User: How can a nanobody grip a surface that mixes oily and aromatic side chains with charged groups and loop backbone? The target is 2-amino-4-hydroxy-6-hydroxymethyldihydropteridine pyrophosphokinase from Nitrospinota.

Target: MSGHSVYIGIGSNVGNKIDNCIKGIDEIGKIKGSKIIFVSSFYKTEPISNINQDWFINCVVKIETDLTPYFLLSDLQDIEKRLGRKRHIKNGPRTIDLDILLYDNLIVNEDRLKIPHPEIHKRRFVLEPLAEIDENLIHPIIKKSISLLLNKVGKEQKVEPLWNWIKPDILLLKVQ

Starting nanobody: EVQLVESGGGLVQAGGSLRLSCVASGISSSLYAAAWYRQPPGNERDWVATILLDLTKYADSVKGRFTVSRDNAKNTLYLQMNSLEPEDTATYYCWDFSYDIWGQGTLVTVSS

Predicted structure:
Amino acid sequence: MSGHSVYIGIGSNVGNKIDNCIKGIDEIGKIKGSKIIFVSSFYKTEPISNINQDWFINCVVKIETDLTPYFLLSDLQDIEKRLGRKRHIKNGPRTIDLDILLYDNLIVNEDRLKIPHPEIHKRRFVLEPLAEIDENLIHPIIKKSISLLLNKVGKEQKVEPLWNWIKPDILLLKVQ
Amino acid sequence: EVQLVESGGGLVQAGGSLRLSCVASGISSSLYAAAWYRQPPGNERDWVATILLDLTKYADSVKGRFTVSRDNAKNTLYLQMNSLEPEDTATYYCWDFSYDIWGQGTLVTVSS
């Protein structure tokens, strides 16, 4: 009955993307029965799709929560709507995306909810920040550590750290 | 346009205290992800402290002596500096991550 460890992916590719992600983190921390445990660095990531979209800002947060997976999903969806309501564009730019990546060692495979998130092992922009938080974390289906999964994913998509709040370094912010 | 203005610097004796302020104008949600840096005379800019929402982190050289905080109602970031040493002499800069902007700095001189 104690709190659950959950990892949430956060992304934005429209407007002030960094501010959008920060507002998303702030809203997640306000979810009743939940608290932020760790926030990864923010990453600038190349869009995967061939739509001529702007680059993404991505990060991952670790929370502890008393919520069940479906209640948490509902609250995350409400945050997405509140932060993105004025910019709803199908298949286009997104104000904020909030994805449950992992929830303890739970496996859920339902139409409305899949845990672990089915794309974790394919996405460098998820694996980089996740490894920053806990590289030894084991994917409950694949049975490999995040660090091993990160080593397997290709480097075709550019994923570059913008700000490492754990070890802030102004030089990293200026590499671009 | 977002602007950052630091204030509160000055001359202080070793062992003394100062509180620096960084006021953001032009946007109501700035300084949620922000940092203090300092540039000692003739040296490069060094990281001092970071705040991300309620999370804080400090350089080893200032841990236990400096405290960063934010007043959301005043859109102001603070750096409380206690037990100041001559090595703390520098121009102190506030930086906002969301907008990648810097203030113009405030000079702190700590005399022995």

Reply: It has to cover nonpolar surface without stranding polar groups away from water or a partner. All structures and binding outcomes here are computed, with no experiment behind them. Numbering runs sequentially along each chain rather than by an antibody scheme. Each variant is made from the template, meaning the best design so far.

User: Ser29 in the binder's CDR1 grazes target Asp19 and Lys23. Would swapping the template for the S29F variant improve predicted binding?

Reply: No, it is a large setback. No reliable bound arrangement emerges, so contacts cannot explain it, though a phenyl ring may be too bulky here.

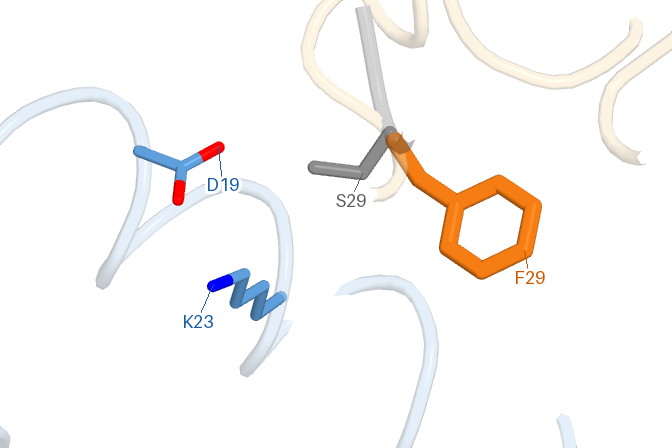
S29F is shown near target Asp19 and Lys23, with the old side chain gray, the new one orange and target residues blue. Here and below, any dashes link polar atoms that lie close in one sampled model; only those that persist from model to model count as bonds in the text.

User: Thr50 in CDR2 rests against target Trp163, Trp165 and Pro168. True or false: the T50N variant is predicted to outperform the template.

Reply: True, and it becomes the template. Of those partners, Asn50 keeps only Trp163, so the contacts do not account for the gain.

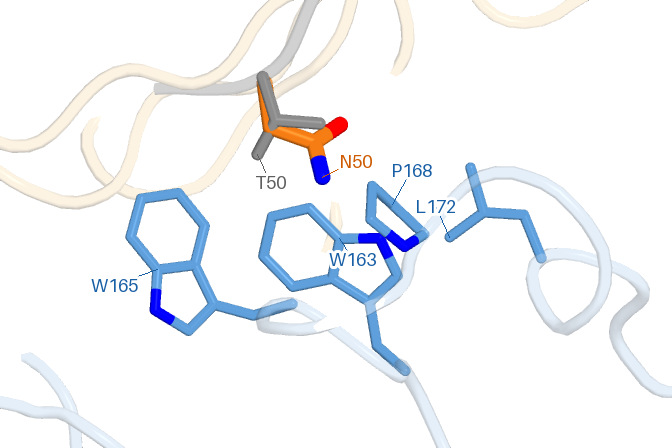
T50N is shown with target Trp163, Trp165, Pro168 and Leu172.

User: Ser98 in CDR3 brushes target Asn16, Ile18, Asp19 and Ile22. Is S98A neutral for predicted binding?

Reply: Yes, neutral, so the template keeps serine. Ala98 sits against target Ile18 and Asp19, and its backbone hydrogen bonds to Asn16. Binder Leu55 gains target Val39, but binder Leu53 and Tyr99 lose Ile22 and Asn16, respectively. The gains and losses may cancel.

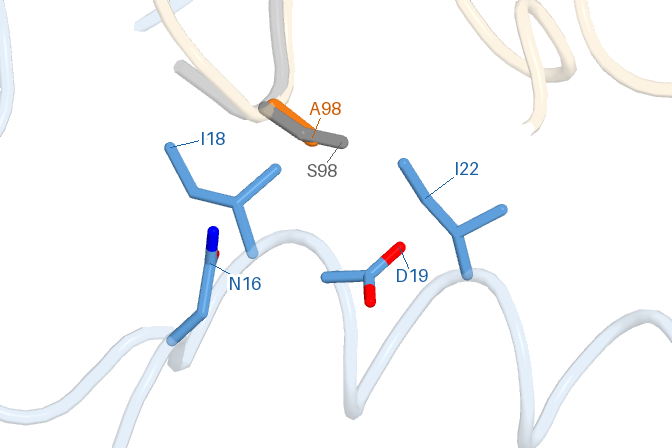
S98A is shown with target Asn16, Ile18, Asp19 and Ile22.

User: Binder Ser98 still has those light contacts, and Ile51 in CDR2 just reaches target Trp163. What do I51Q and S98L together do to the modelled interaction?

Reply: They loosen it. Gln51 stays marginal, while Leu98 meets target Ile18 and Asp19. The binder shifts: its Leu55 gains Val39, but its Tyr32 and Ala33 leave Ile22 and its Tyr99 leaves Asn16. Leucine's bulk may displace the binder, though neither mutation can be blamed alone.

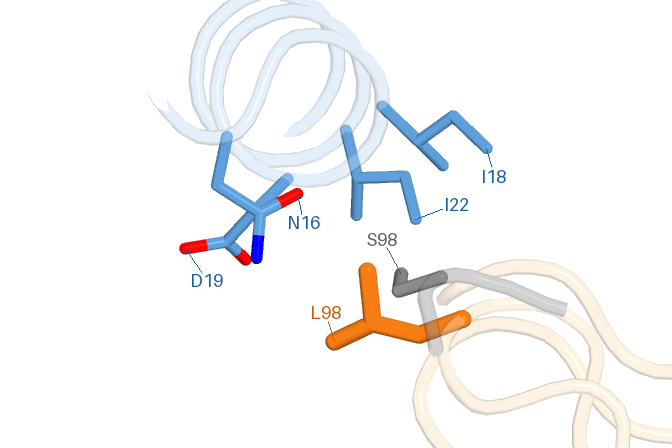
S98L is shown with target Asn16, Ile18, Asp19 and Ile22.

User: Ala33 in CDR1 nestles against target Ile22 and Trp163. Suppose someone swaps in A33I. Is that a predicted upgrade?

Reply: No, a steep downgrade, with no dependable placement of the binder. Alanine probably fills a space too tight for a branched side chain.

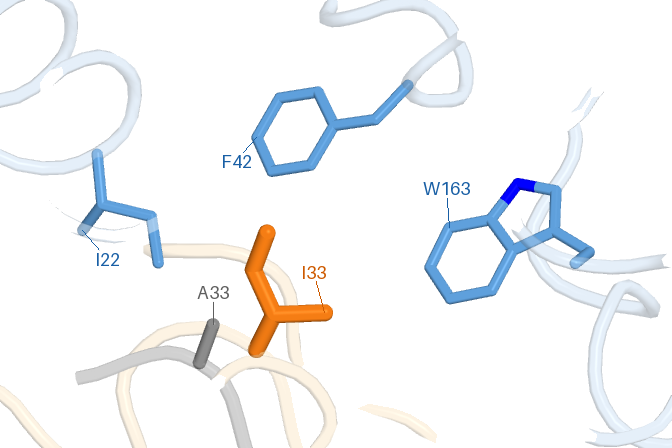
A33I is shown with target Ile22, Phe42 and Trp163.

User: Trp95 in CDR3 leans on target Trp163. What happens to predicted binding in the W95Y variant?

Reply: It likely goes down. Tyr95 makes no lasting target contact. Binder Leu52 picks up target Ile22, but binder Tyr32 loses it and Tyr99 loses target Asn16. Tyrosine's single ring may not span the gap that tryptophan's larger indole covers.

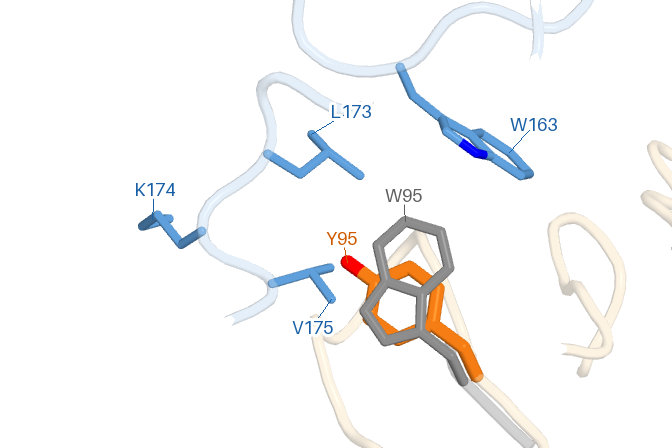
W95Y is shown with target Trp163, Leu173, Lys174 and Val175.

User: Lys57 in CDR2 lies against target Trp165. Would swapping the template for the K57S variant improve predicted binding?

Reply: Yes, an improvement, and the template now carries T50N and K57S. Ser57 contacts target Trp165 and Ile166 and hydrogen bonds to the Ile166 backbone. A short hydroxyl side chain may make that bond at less cost in flexibility than lysine, apparently outweighing the contacts that binder Tyr32 and Tyr99 lose with target Ile22 and Asn16.

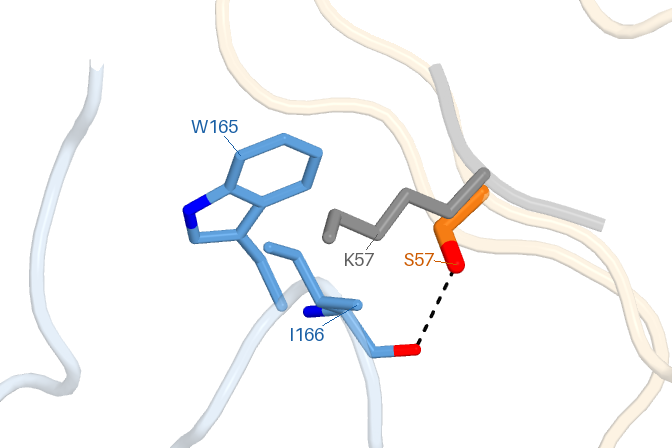
K57S is shown with target Trp165 and Ile166.

User: Binder Asn50 now touches target Trp163 and Trp165 and hydrogen bonds to the Trp165 backbone. Binder Ser98 meets target Asp19 and bonds through its backbone to Asn16. True or false: a variant with N50T and S98A is predicted to outperform the template.

Reply: True, and both mutations enter the template. The restored Thr50 keeps asparagine's contacts, Ala98 adds target Ile18 to serine's, and binder Tyr32 regains target Ile22. Alanine's methyl may suit the nonpolar Ile18, but neither mutation is isolated here. Since asparagine wins and alanine ties in the earlier variants, their effects seem to depend on the surrounding sequence.

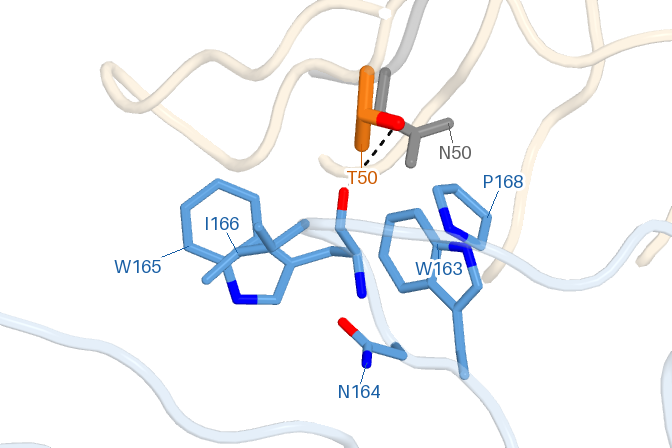
N50T is shown with target Trp163, Trp165, Ile166 and Pro168.

User: Phe97 in CDR3 sits among target Ile18, Phe42, Leu162 and Trp163. Is F97I neutral for predicted binding?

Reply: No, it is highly detrimental. Ile97 only skims Ile18, and the binder moves. Its Ala33 and Thr50 lose target Trp163, and its Trp47 loses Pro168. Isoleucine is also hydrophobic, so this pocket probably needs the ring's reach and flat shape.

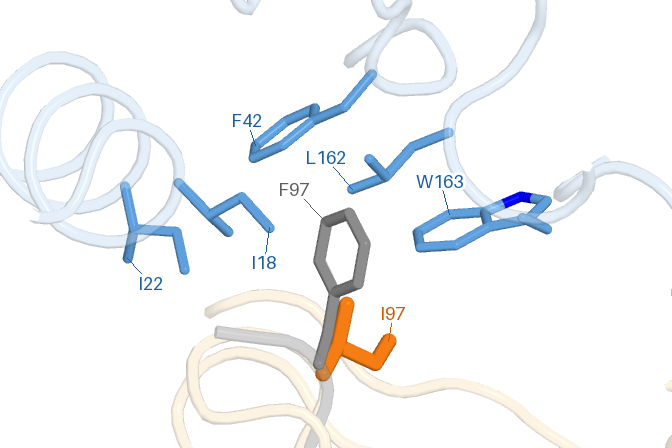
F97I is shown with target Ile18, Phe42, Leu162 and Trp163.

User: Tyr99 in CDR3 has only glancing contact with target Asn16 and Asp19. Say what Y99R does to the modelled interaction.

Reply: It loosens it severely, leaving no trustworthy bound structure. Such faint contacts do not explain the loss. Tyrosine might help shape CDR3 and so position the nearby Phe97.

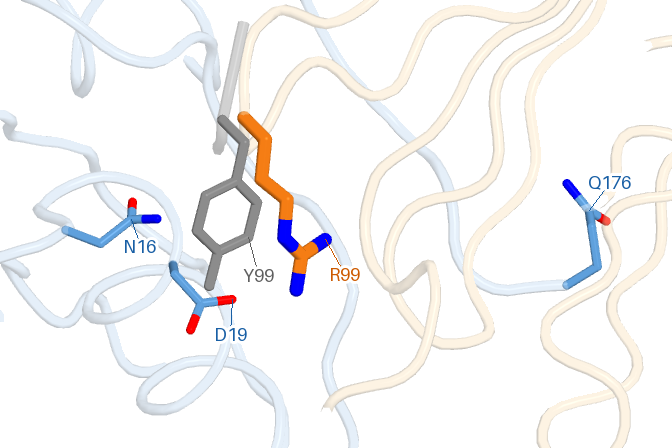
Y99R is shown with target Asn16, Asp19 and Gln176.

User: Leu53 in CDR2 covers Ile22, Ile25 and Asp26 on a target helix. Suppose someone swaps in L53R. Is that a predicted upgrade?

Reply: No, a major downgrade, and the binder's placement becomes uncertain. Arginine could in principle pair with Asp26, but putting a charge over two isoleucines probably costs more than that would return.

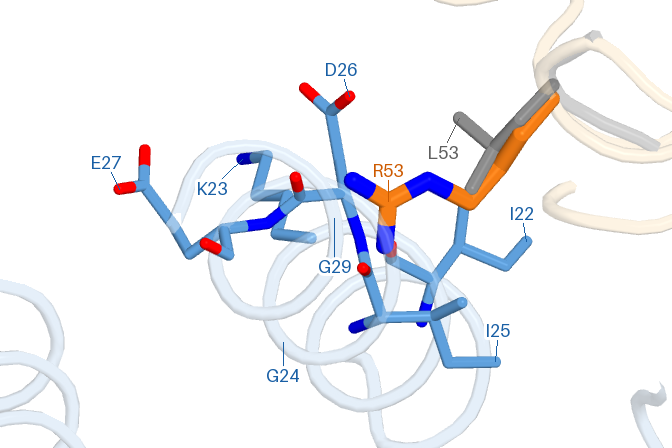
L53R is laid onto the earlier design's pose, near target Ile22, Ile25, Asp26 and Glu27.

User: Asp100 in CDR3 is just within reach of target Leu172 and Lys174. What happens to predicted binding in the D100Q variant?

Reply: It likely stays put, and the template keeps aspartate. Gln100 reaches target Ile18 as binder Ala98 loses it. Binder Tyr37 and Trp95 gain target Leu173, while Trp95 gives up Leu172. This looks like an even exchange.

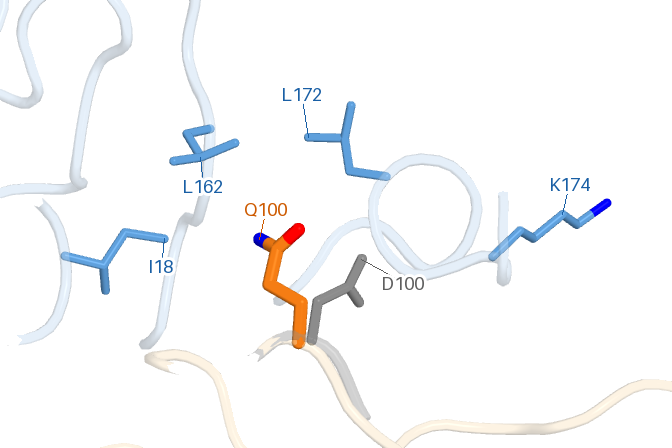
D100Q is shown with target Ile18, Leu162, Leu172 and Lys174.

User: Binder Ser57 touches target Trp165 and Ile166 and bonds to the latter's backbone. Would swapping the template for the S57L variant improve predicted binding?

Reply: No, a large setback. Leu57 holds no stable contact, and the binder shifts. Its Thr50 loses the bond to target Trp165, its Ala33 leaves Trp163 and its Leu52 leaves Phe42. Leucine's side chain cannot hydrogen bond, and its branching may crowd the target loop.

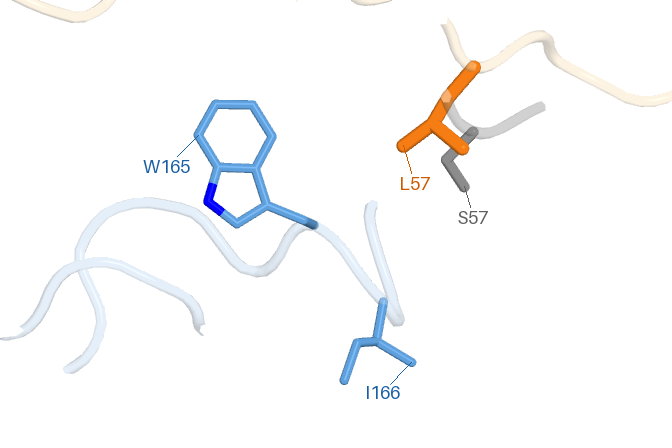
S57L is shown with target Trp165 and Ile166.

User: Take the same serine, bonded to target Ile166. True or false: the S57D variant is predicted to outperform the template.

Reply: False, it is expected to fall far short. Asp57 has no persistent partner, and binder Thr50 and Leu52 again lose the Trp165 bond and Phe42 contact. Polarity alone seems insufficient. Charged aspartate cannot donate a hydrogen bond as serine can, and it is costly to remove from water.

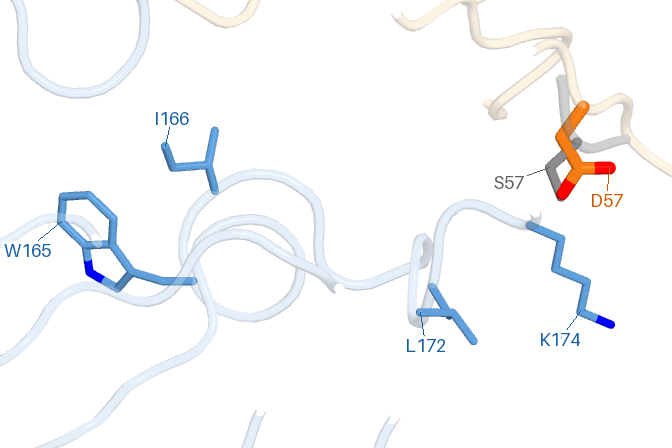
S57D is shown with target Trp165, Ile166, Leu172 and Lys174.

User: S57K puts lysine back in place of that serine beside target Trp165 and Ile166. Is it neutral for predicted binding?

Reply: No, it is detrimental, though less so than leucine or aspartate. Lys57 keeps the Trp165 contact and Ile166 backbone bond but no longer sits snugly against Ile166. The same losses recur at binder Thr50 and Leu52. Lysine can donate a hydrogen bond, but serine's shortness probably lets the chains draw closer.

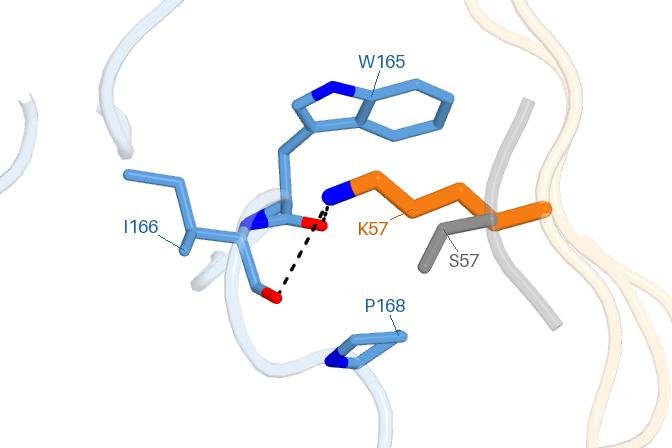
S57K is shown with target Trp165, Ile166 and Pro168.

User: Binder Phe97 still occupies the pocket of target Ile18, Phe42, Leu162 and Trp163. Say what F97P does to the modelled interaction.

Reply: It loosens it greatly. Pro97 scarcely reaches Ile18, and the binder repositions. Its Leu52 trades target Phe42 for Ile22, its Thr50 loses the Trp165 bond, and its Ser57 loses contact with Trp165. Proline probably leaves the pocket unfilled and may also distort CDR3.

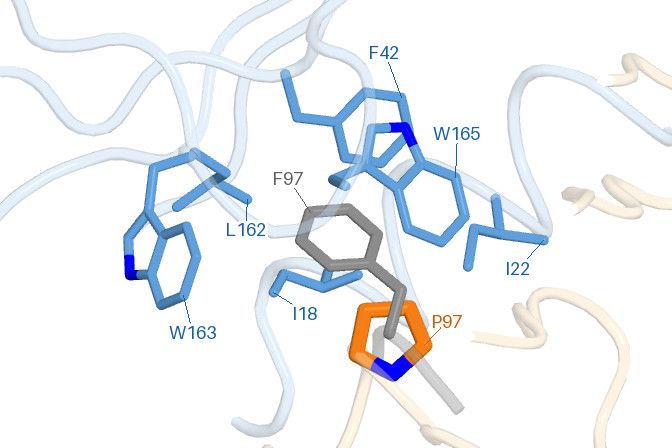
F97P is shown with target Ile18, Phe42, Leu162 and Trp163.

User: Which design comes out best, and what does this target want from a binder?

Reply: The best carries K57S and S98A, with position 50 back at threonine. Its interface is confidently modelled, and it is predicted to bind far better than the starting nanobody.

Final nanobody: EVQLVESGGGLVQAGGSLRLSCVASGISSSLYAAAWYRQPPGNERDWVATILLDLTSYADSVKGRFTVSRDNAKNTLYLQMNSLEPEDTATYYCWDFAYDIWGQGTLVTVSS

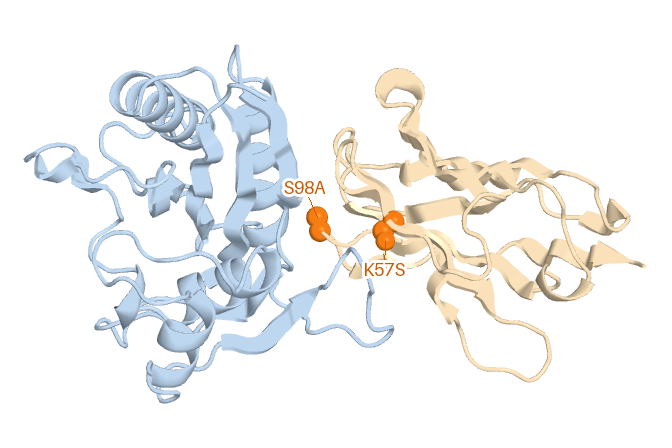
The whole final complex is shown with the target pale blue, the binder pale orange and the side chains changed by K57S and S98A as orange spheres.

The predictions favor a closely fitted hydrophobic core. On the binder, that means aromatic Phe97 in the pocket of target Ile18, Phe42, Leu162 and Trp163, large Trp95 against target Trp163, small Ala33 against target Ile22 and Trp163, and nonpolar Leu53 on the helix.

Around that core, they favor compact residues and hydrogen bonds involving backbone. Binder Ser57 and Thr50 bond to the main chain of target Ile166 and Trp165, while the backbone of binder Ala98 bonds to target Asn16. A short donor at 57 has the clearest support, whereas Thr50 and Ala98 are favored as a pair alongside it.

Binder position 100 tolerates glutamine without gain. The predictions argue against added bulk at 29 or 33, arginine at 53 or 99, a smaller ring at 95, loss of the aromatic ring at 97, and a long, oily or acidic side chain at 57.